# Minibinder variants against an Activator of Hsp90 ATPase homologue 1/2-like protein

The target was the Activator of Hsp90 ATPase homologue 1/2-like C-terminal domain-containing protein from Actinomycetes.

Target sequence: MIRTGKLSVALPPKEAFRLFTPLGEREWVDHWEPHFPDPVEDDSAPGTVFQTTGHGGTTTWVVVDREPGRRVRYARIAQGTAGTVEVVLDEAEGGSEVTVTYELTALTEDARPELAGFAEHYPEFLREWHDAIARIT

Starting minibinder sequence: DDDDSGMTLEEREARFRRKLRRLRRRARRLRAQLAALAGSGDRAAIRRLERQLRRVLRRIRREIGHFVGYLRFMGYDTRPIREENADQ

A model of the two together, with the target as the first chain:
Amino acid sequence: MIRTGKLSVALPPKEAFRLFTPLGEREWVDHWEPHFPDPVEDDSAPGTVFQTTGHGGTTTWVVVDREPGRRVRYARIAQGTAGTVEVVLDEAEGGSEVTVTYELTALTEDARPELAGFAEHYPEFLREWHDAIARIT
Amino acid sequence: DDDDSGMTLEEREARFRRKLRRLRRRARRLRAQLAALAGSGDRAAIRRLERQLRRVLRRIRREIGHFVGYLRFMGYDTRPIREENADQ
Repeated sequence: MIRTGKLSVALPPKEAFRLFTPLGEREWVDHWEPHFPDPVEDDSAPGTVFQTTGHGGTTTWVVVDREPGRRVRYARIAQGTAGTVEVVLDEAEGGSEVTVTYELTALTEDARPELAGFAEHYPEFLREWHDAIARIT
Repeated sequence: DDDDSGMTLEEREARFRRKLRRLRRRARRLRAQLAALAGSGDRAAIRRLERQLRRVLRRIRREIGHFVGYLRFMGYDTRPIREENADQ
């Protein structure tokens, strides 16, 4: 499953980039509490590992690539799914155009219809990102 | 324009439950037809109805999974739906 979509953020890319880092997402993602097994000074440095916990259990994240102020890519391993999440920021009138790509593989048969449900509602998922960010910017 | 942009979680759940009720009614009718043919010797009709019943039961599981996926990725609690449908 791969889905790409875009949202506007009312900050230029260099300022907006922090919103898509592990610690920065605490400002707008409900119940987002990244746990770093090893202490970090740069939470989005490639190779950084952190975990989050939600209704679906624990998700393990690895920062796999970064261009500061421009792009960050995460490996995402959760119960039943694994893959990548990429955020790319481009300059746009009024701030940034942010492109978000989820690429996930179902690891179990039960995860297949769940990914299909997510994929069908991907535009709504990104609208919730936009609205949450807009409340704090 | 996204027609789903104004739909609430409550409305989505109601639509999901209507789909399940229709599918479960169809499964009950297929089970009744199989019961009526029990011992008849019409193996082809029995096999055809059994295939149809399996398809309906798979669709029920898919619809539950699909709605659970929506809930999970949107950040909603999945337990009410998963527990209510645990025998599927």

All structures and binding effects described here are computed estimates, and only experiments could confirm them.

## Helix 2 and the target's helical face

Round 1 made V68N+F73N in the starting design, the first template, and predicted binding was far weaker. On binder helix 2, Val68 had rested against target Glu114, and Phe73 against target Leu104, Leu115 and Phe118. With two asparagines, the binder could not be placed reliably. A small polar amide is a poor match for a hydrophobic patch, which may explain the loss, although the two changes were not separated.

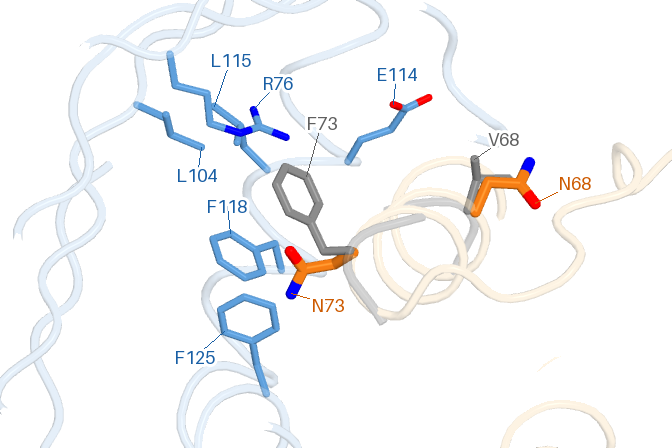
V68N+F73N overlaid on the template's pose, with old side chains in gray, new ones in orange and target residues, including Leu104, Glu114, Leu115 and Phe118, in blue. Each close-up shows one of several predicted models, with close polar atoms joined by dashes; the text counts only contacts that most of the models share.

Round 2 tried H66E, a large predicted gain. His66, also on binder helix 2, had touched target Ala116, Gly117 and Glu120 and formed a hydrogen bond with Glu120. Glu66 lay against target Pro113 and Gly117 instead, while binder Tyr70 picked up packing against target Glu124. These contacts do not readily explain so large an effect, since a hydrogen bond gave way to a like charge near Glu120. The variant became the template.

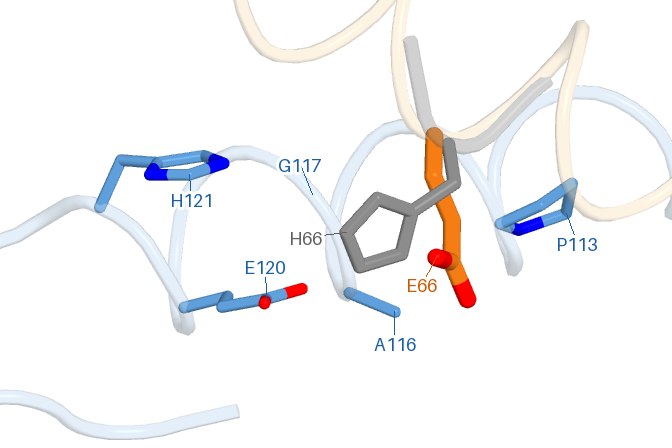
H66E beside target Pro113, Ala116, Gly117 and Glu120.

In round 3, G65R+G69R was computed to be strongly unfavorable. Both glycines of binder helix 2 had only grazed the target, Gly65 at Pro113 and Glu114, and Gly69 at Glu114 and Phe118. The variant had no dependable binding pose. Arginine might seem a good partner for Glu114, but the helix probably passed too close to the target to leave room for long side chains.

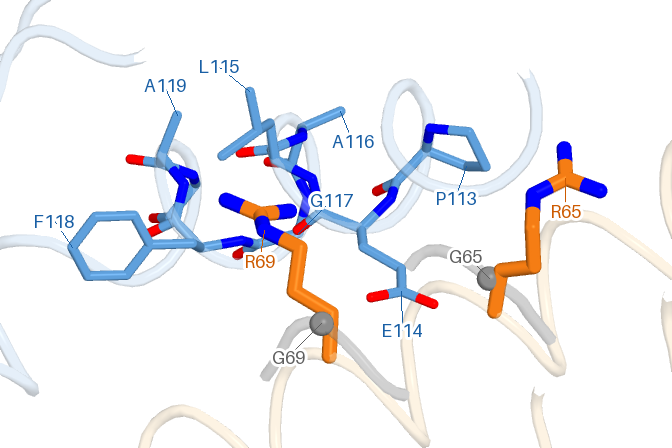
G65R+G69R overlaid on the template's pose, along the target stretch from Pro113 to Glu120.

With Y70Q in round 4, predicted affinity was much lower. Binder Tyr70 had packed against target His121 and Glu124 and made a hydrogen bond to Glu124. With glutamine, no convincing complex emerged. Glutamine can form hydrogen bonds but lacks a broad, rigid ring, so the shape and reach of tyrosine appeared to matter.

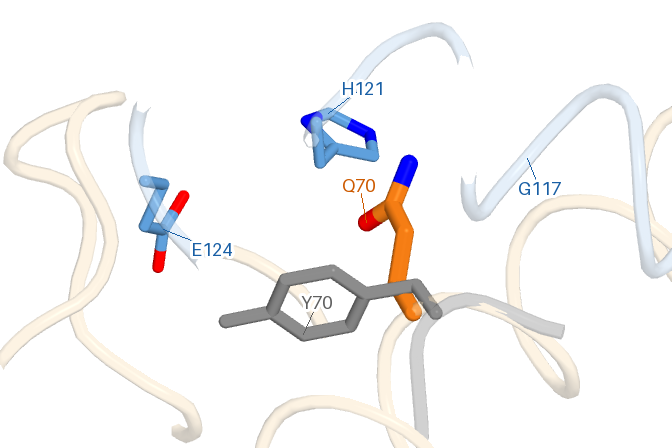
Y70Q overlaid on the template's pose, near target Gly117, His121 and Glu124.

Round 5 tested V68H+G69K, which was predicted to be highly deleterious. Binder Val68 and Gly69 had both faced target Glu114, with the glycine also brushing Phe118, and the variant's position on the target was uncertain. As in round 3, a long basic residue replaced Gly69. Crowding there would fit both results, though neither round isolated that position.

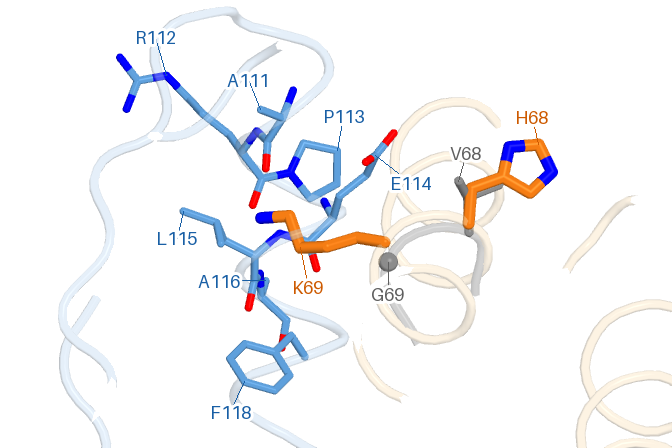
V68H+G69K overlaid on the template's pose, near target Pro113, Glu114, Leu115 and Phe118.

## The Leu104 patch and the surface near Glu120

Round 6 introduced M7N+F73I, a large predicted loss. Met7, in the binder's N-terminal loop, had made only glancing contact with target Glu124, whereas Phe73 had sat among target Arg76, Leu104, Leu115 and Phe118. No reliable pose was found. Isoleucine is hydrophobic but shorter and branched near the backbone, so it may have filled the patch poorly. A contribution from M7N could not be excluded.

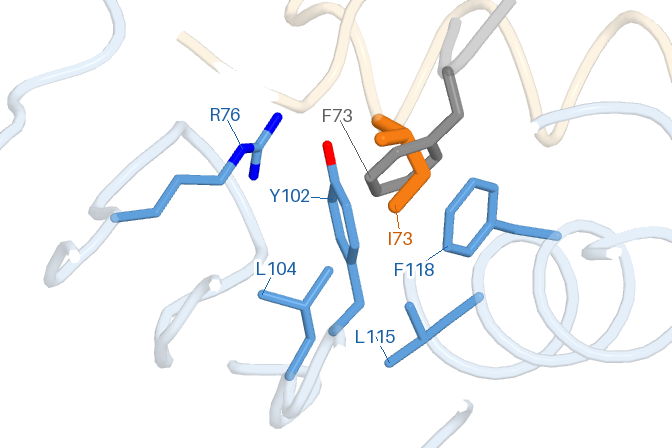
F73I among target Arg76, Tyr102, Leu104, Leu115 and Phe118.

For M7I+E66N in round 7, predicted binding was far weaker. The pair altered the same lightly engaged loop position and removed the charge from binder residue 66, next to target Pro113 and Gly117. Any relief of repulsion with target Glu120 did not translate into a gain. With no trustworthy pose for the variant, the cause remained unclear.

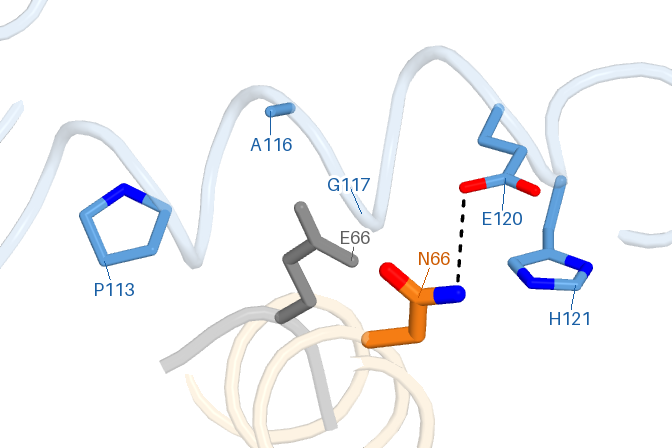
E66N beside target Pro113, Gly117, Glu120 and His121.

Round 8 made the single change E66F, and predicted affinity was lower. Binder Phe66 packed against target Ala116, Gly117 and Glu120, the same residues that histidine had touched, and gave up the contact with Pro113. Both rings thus ranked below glutamate, suggesting that covering this surface with an aromatic side chain offered no advantage.

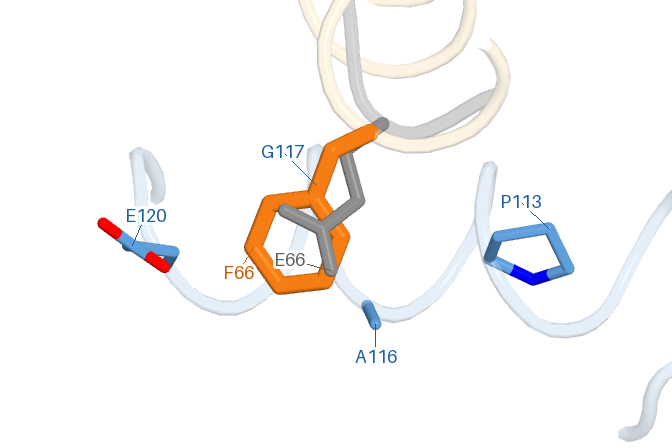
E66F with target Pro113, Ala116, Gly117 and Glu120.

In round 9, R12A+F73W was computed to be very unfavorable. Arg12, on binder helix 1, had formed a hydrogen bond with target His121 and a salt bridge with Glu124, and alanine kept neither. Binder Trp73 retained target Arg76, Leu104 and Phe118 but exchanged Leu115 for Tyr102. The binder shifted, parting its Tyr70 from target Glu124 and its Asp77 from target His55. The bulkier indole may have displaced the helix, although the missing arginine could also have contributed.

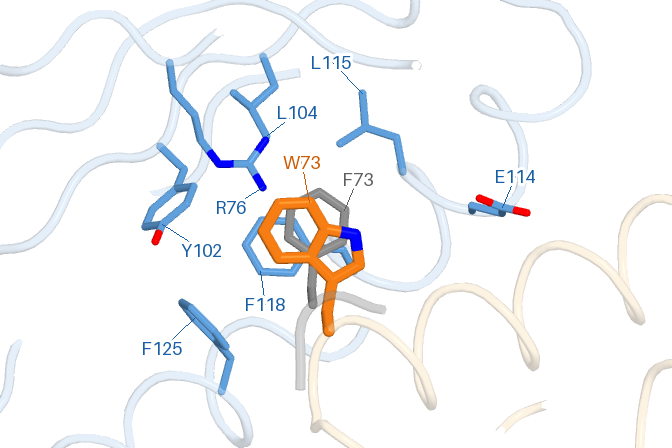
F73W surrounded by target Arg76, Tyr102, Leu104, Leu115 and Phe118.

Round 10 tested F73M alone and gave a large predicted loss. The binder no longer settled into a well-defined pose. Because nothing else changed, this round showed that hydrophobicity alone was insufficient at binder position 73. Flexible methionine probably could not reproduce the flat surface that phenylalanine had presented to target Arg76, Leu104, Leu115 and Phe118.

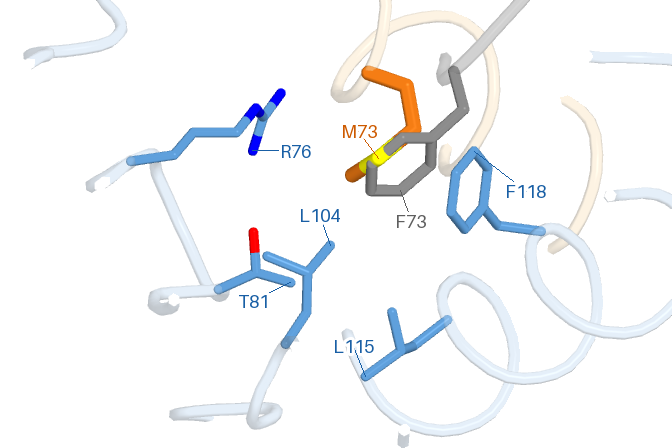
F73M near target Arg76, Thr81, Leu104, Leu115 and Phe118.

## Around target Glu114, Glu124 and His55

Round 11 brought R12N+R72S, which was predicted to be beneficial. Binder Asn12 only skimmed target His121 and Glu124, where arginine had made a hydrogen bond and a salt bridge. Binder Ser72 lost the salt bridge to target Glu114 and a hydrogen bond to the backbone of target Gly56. Binder Tyr70 also let go of Glu124.

In exchange, the backbone of binder Met7 formed a hydrogen bond with Glu124, and Arg82 on binder helix 3 paired with Glu114. Both target glutamates therefore found new partners, which may be why the two original arginines were dispensable. Neither change could be credited alone, and both were carried forward in the new template.

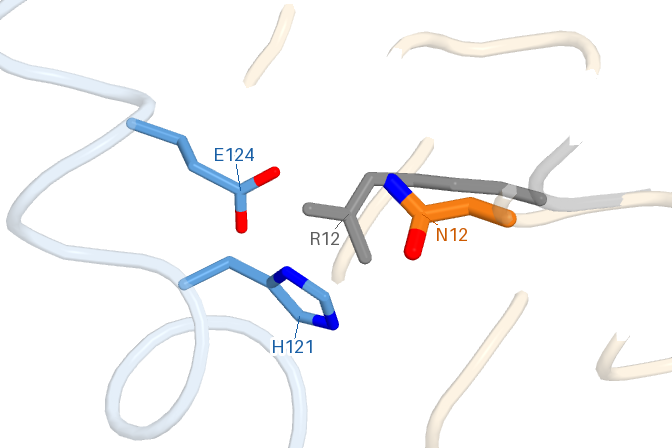
R12N opposite target His121 and Glu124.

After G65I+F73Y in round 12, predicted affinity was much lower. The variant could not be positioned with confidence. Isoleucine added bulk where binder Gly65 had skirted target Pro113 and Glu114, while tyrosine brought a hydroxyl to the largely hydrophobic patch around target Leu104. Either could have disturbed the fit.

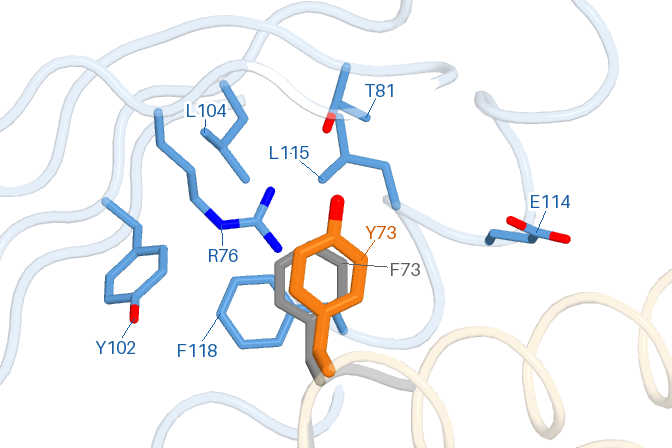
F73Y near target Arg76, Tyr102, Leu104, Leu115 and Phe118.

Round 13 made M74N+D77I, and predicted binding was far weaker. Met74, at the end of binder helix 2, had lain against target Glu124, Phe125 and Glu128, but asparagine found no lasting contact. The binder adopted a different pose, in which its loop residue 77 left target His55 for Gly83 and Thr84. Losing methionine's long nonpolar side chain may have loosened the original arrangement, or the new isoleucine may have favored another surface.

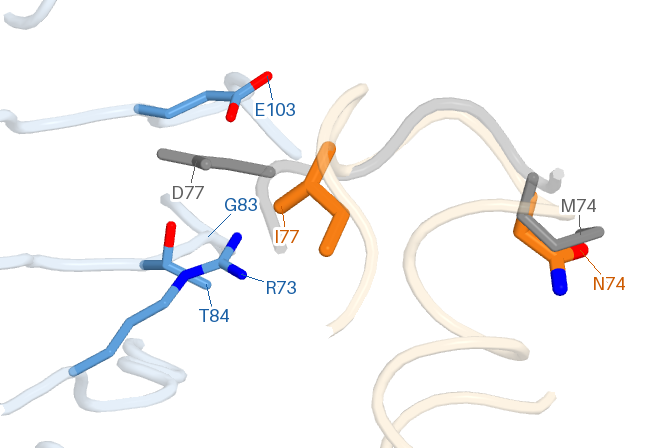
M74N+D77I with the template overlaid on the variant's pose, near target Arg73, Gly83, Thr84 and Glu103.

In round 14, E66Y+G75L was predicted to be strongly deleterious. No credible pose was obtained. Tyrosine put another ring at binder position 66, where histidine and phenylalanine had both trailed glutamate. Binder Gly75, just beyond helix 2, had lightly touched target His55. Glycines at helix ends often adopt backbone angles that leucine tolerates poorly, so both changes were plausible causes.

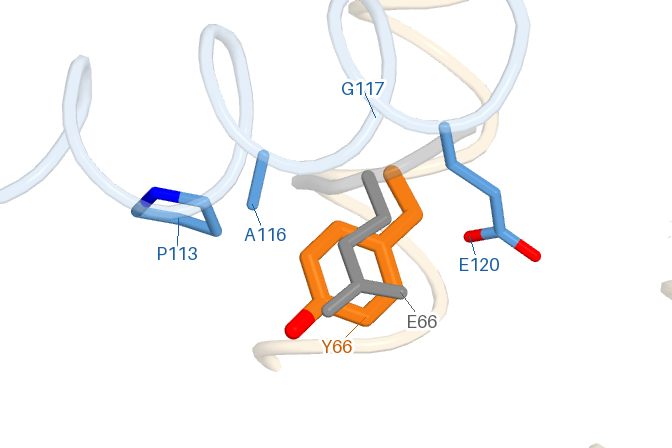
E66Y overlaid on the template's pose, beside target Pro113, Ala116, Gly117 and Glu120.

## Helix 2 near Pro113 and the binder's N-terminus

Round 15 combined G65N+Y70F for a large predicted loss. Binder Asn65 packed against target Pro113, and Phe70 kept the ring contact with target His121. Elsewhere, binder Met7 lost its backbone hydrogen bond to target Glu124, Met74 lost its packing against that glutamate, and Phe73 lost target Arg76. Modest local changes seemed to have altered how the whole helix sat.

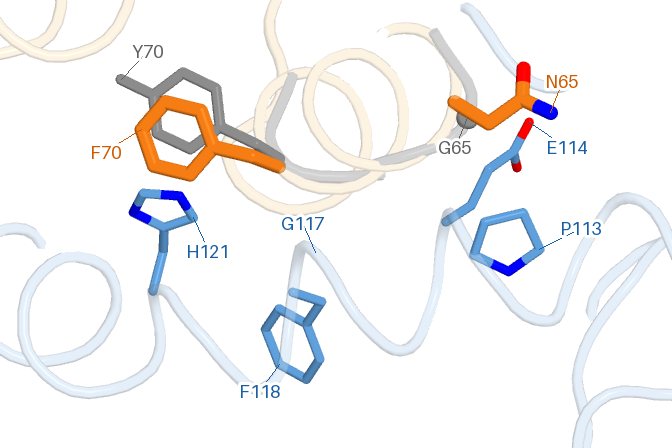
G65N+Y70F with target Pro113, Glu114, Gly117, Phe118 and His121.

In round 16, E66K+F73Y was predicted to be neutral, and the template was kept. Binder Lys66 formed a salt bridge with target Glu120 and also packed along Pro113, Ala116 and Gly117. Binder Tyr73 held target Leu104 and Phe118 but no longer met Arg76 or Leu115. A gain at one site may have offset a loss at the other, or both effects may have been small. Tyrosine's acceptance here hinted that G65I had contributed to the loss in round 12.

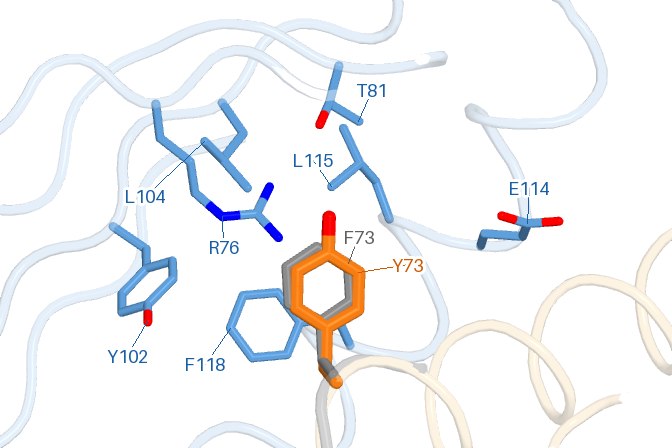
F73Y with target Arg76, Leu104, Glu114, Leu115 and Phe118.

Round 17 tested G65N by itself, which was computed to be unfavorable. Binder Asn65 again met target Pro113, but Val68 came away from target Glu114, and the Met7 backbone lost its hydrogen bond to target Glu124. A side chain at position 65 probably held the helix off the surface, consistent with the arginine and isoleucine variants. The loss was smaller than in round 15, implying that Y70F had added a cost there, even though the template's Tyr70 showed no hydrogen bond to the target.

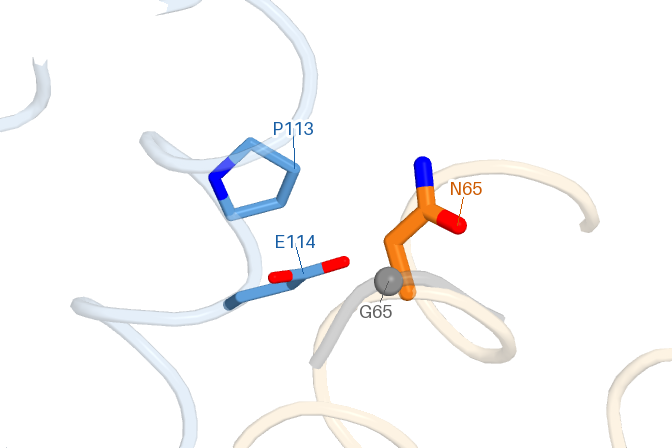
G65N next to target Pro113 and Glu114.

With D1S in round 18, predicted affinity was essentially unchanged. Neither aspartate nor serine at the binder's first position made a persistent contact with the target, as might be expected of a flexible chain end. The change was not carried forward.

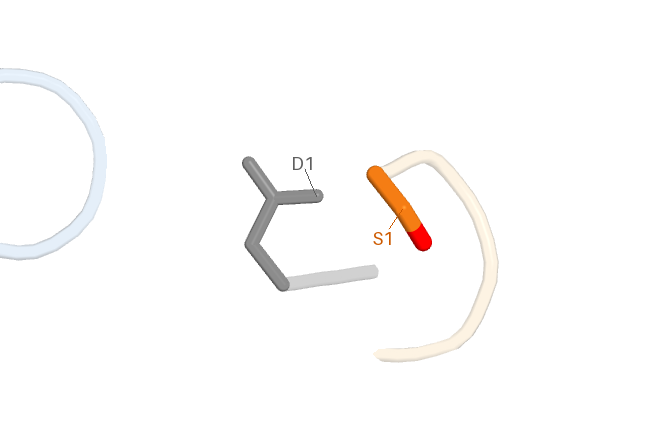
D1S with the template overlaid on the variant's pose and no target residue close enough to be drawn.

## The interface as a whole

The best design overall was the round 11 variant, carrying R12N+H66E+R72S. Its predicted binding was far stronger than that of the starting design, and its interface was modelled with confidence.

Final minibinder sequence: DDDDSGMTLEENEARFRRKLRRLRRRARRLRAQLAALAGSGDRAAIRRLERQLRRVLRRIRREIGEFVGYLSFMGYDTRPIREENADQ

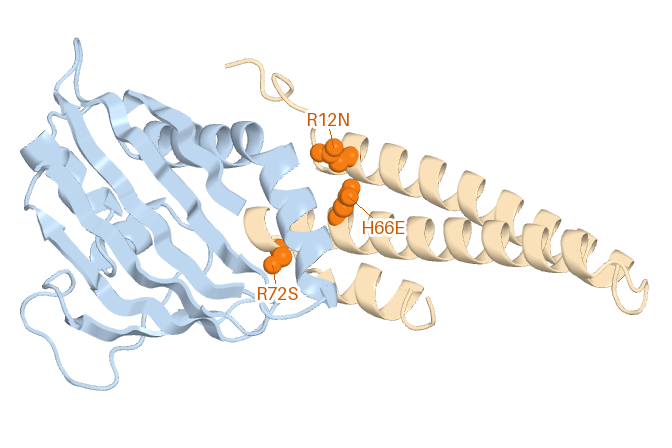
The whole final complex, with the target in pale blue, the binder in pale orange and side chains that differ from the start as orange spheres.

The predictions favored a binder anchored by helix 2. Position 73 did best with phenylalanine against target Arg76, Leu104, Leu115 and Phe118, and tyrosine was tolerated only alongside Lys66. Position 70 favored tyrosine against target His121. Binder Val68 on target Glu114, Met74 on target Glu124, Phe125 and Glu128, and Asp77 on target His55 completed the packing, though these were changed only in pairs.

At the edges, the predictions favored glutamate over histidine or phenylalanine at binder position 66, despite the nearby target Glu120. They also favored the small polar pair Asn12 and Ser72 over arginines, with binder Arg82 and the Met7 backbone engaging target Glu114 and Glu124, respectively. They argued against replacing binder Gly65 and, on the evidence of paired changes, Gly69 or Gly75. Swapping the rings at 70 or 73 for nonaromatic side chains consistently accompanied large predicted losses.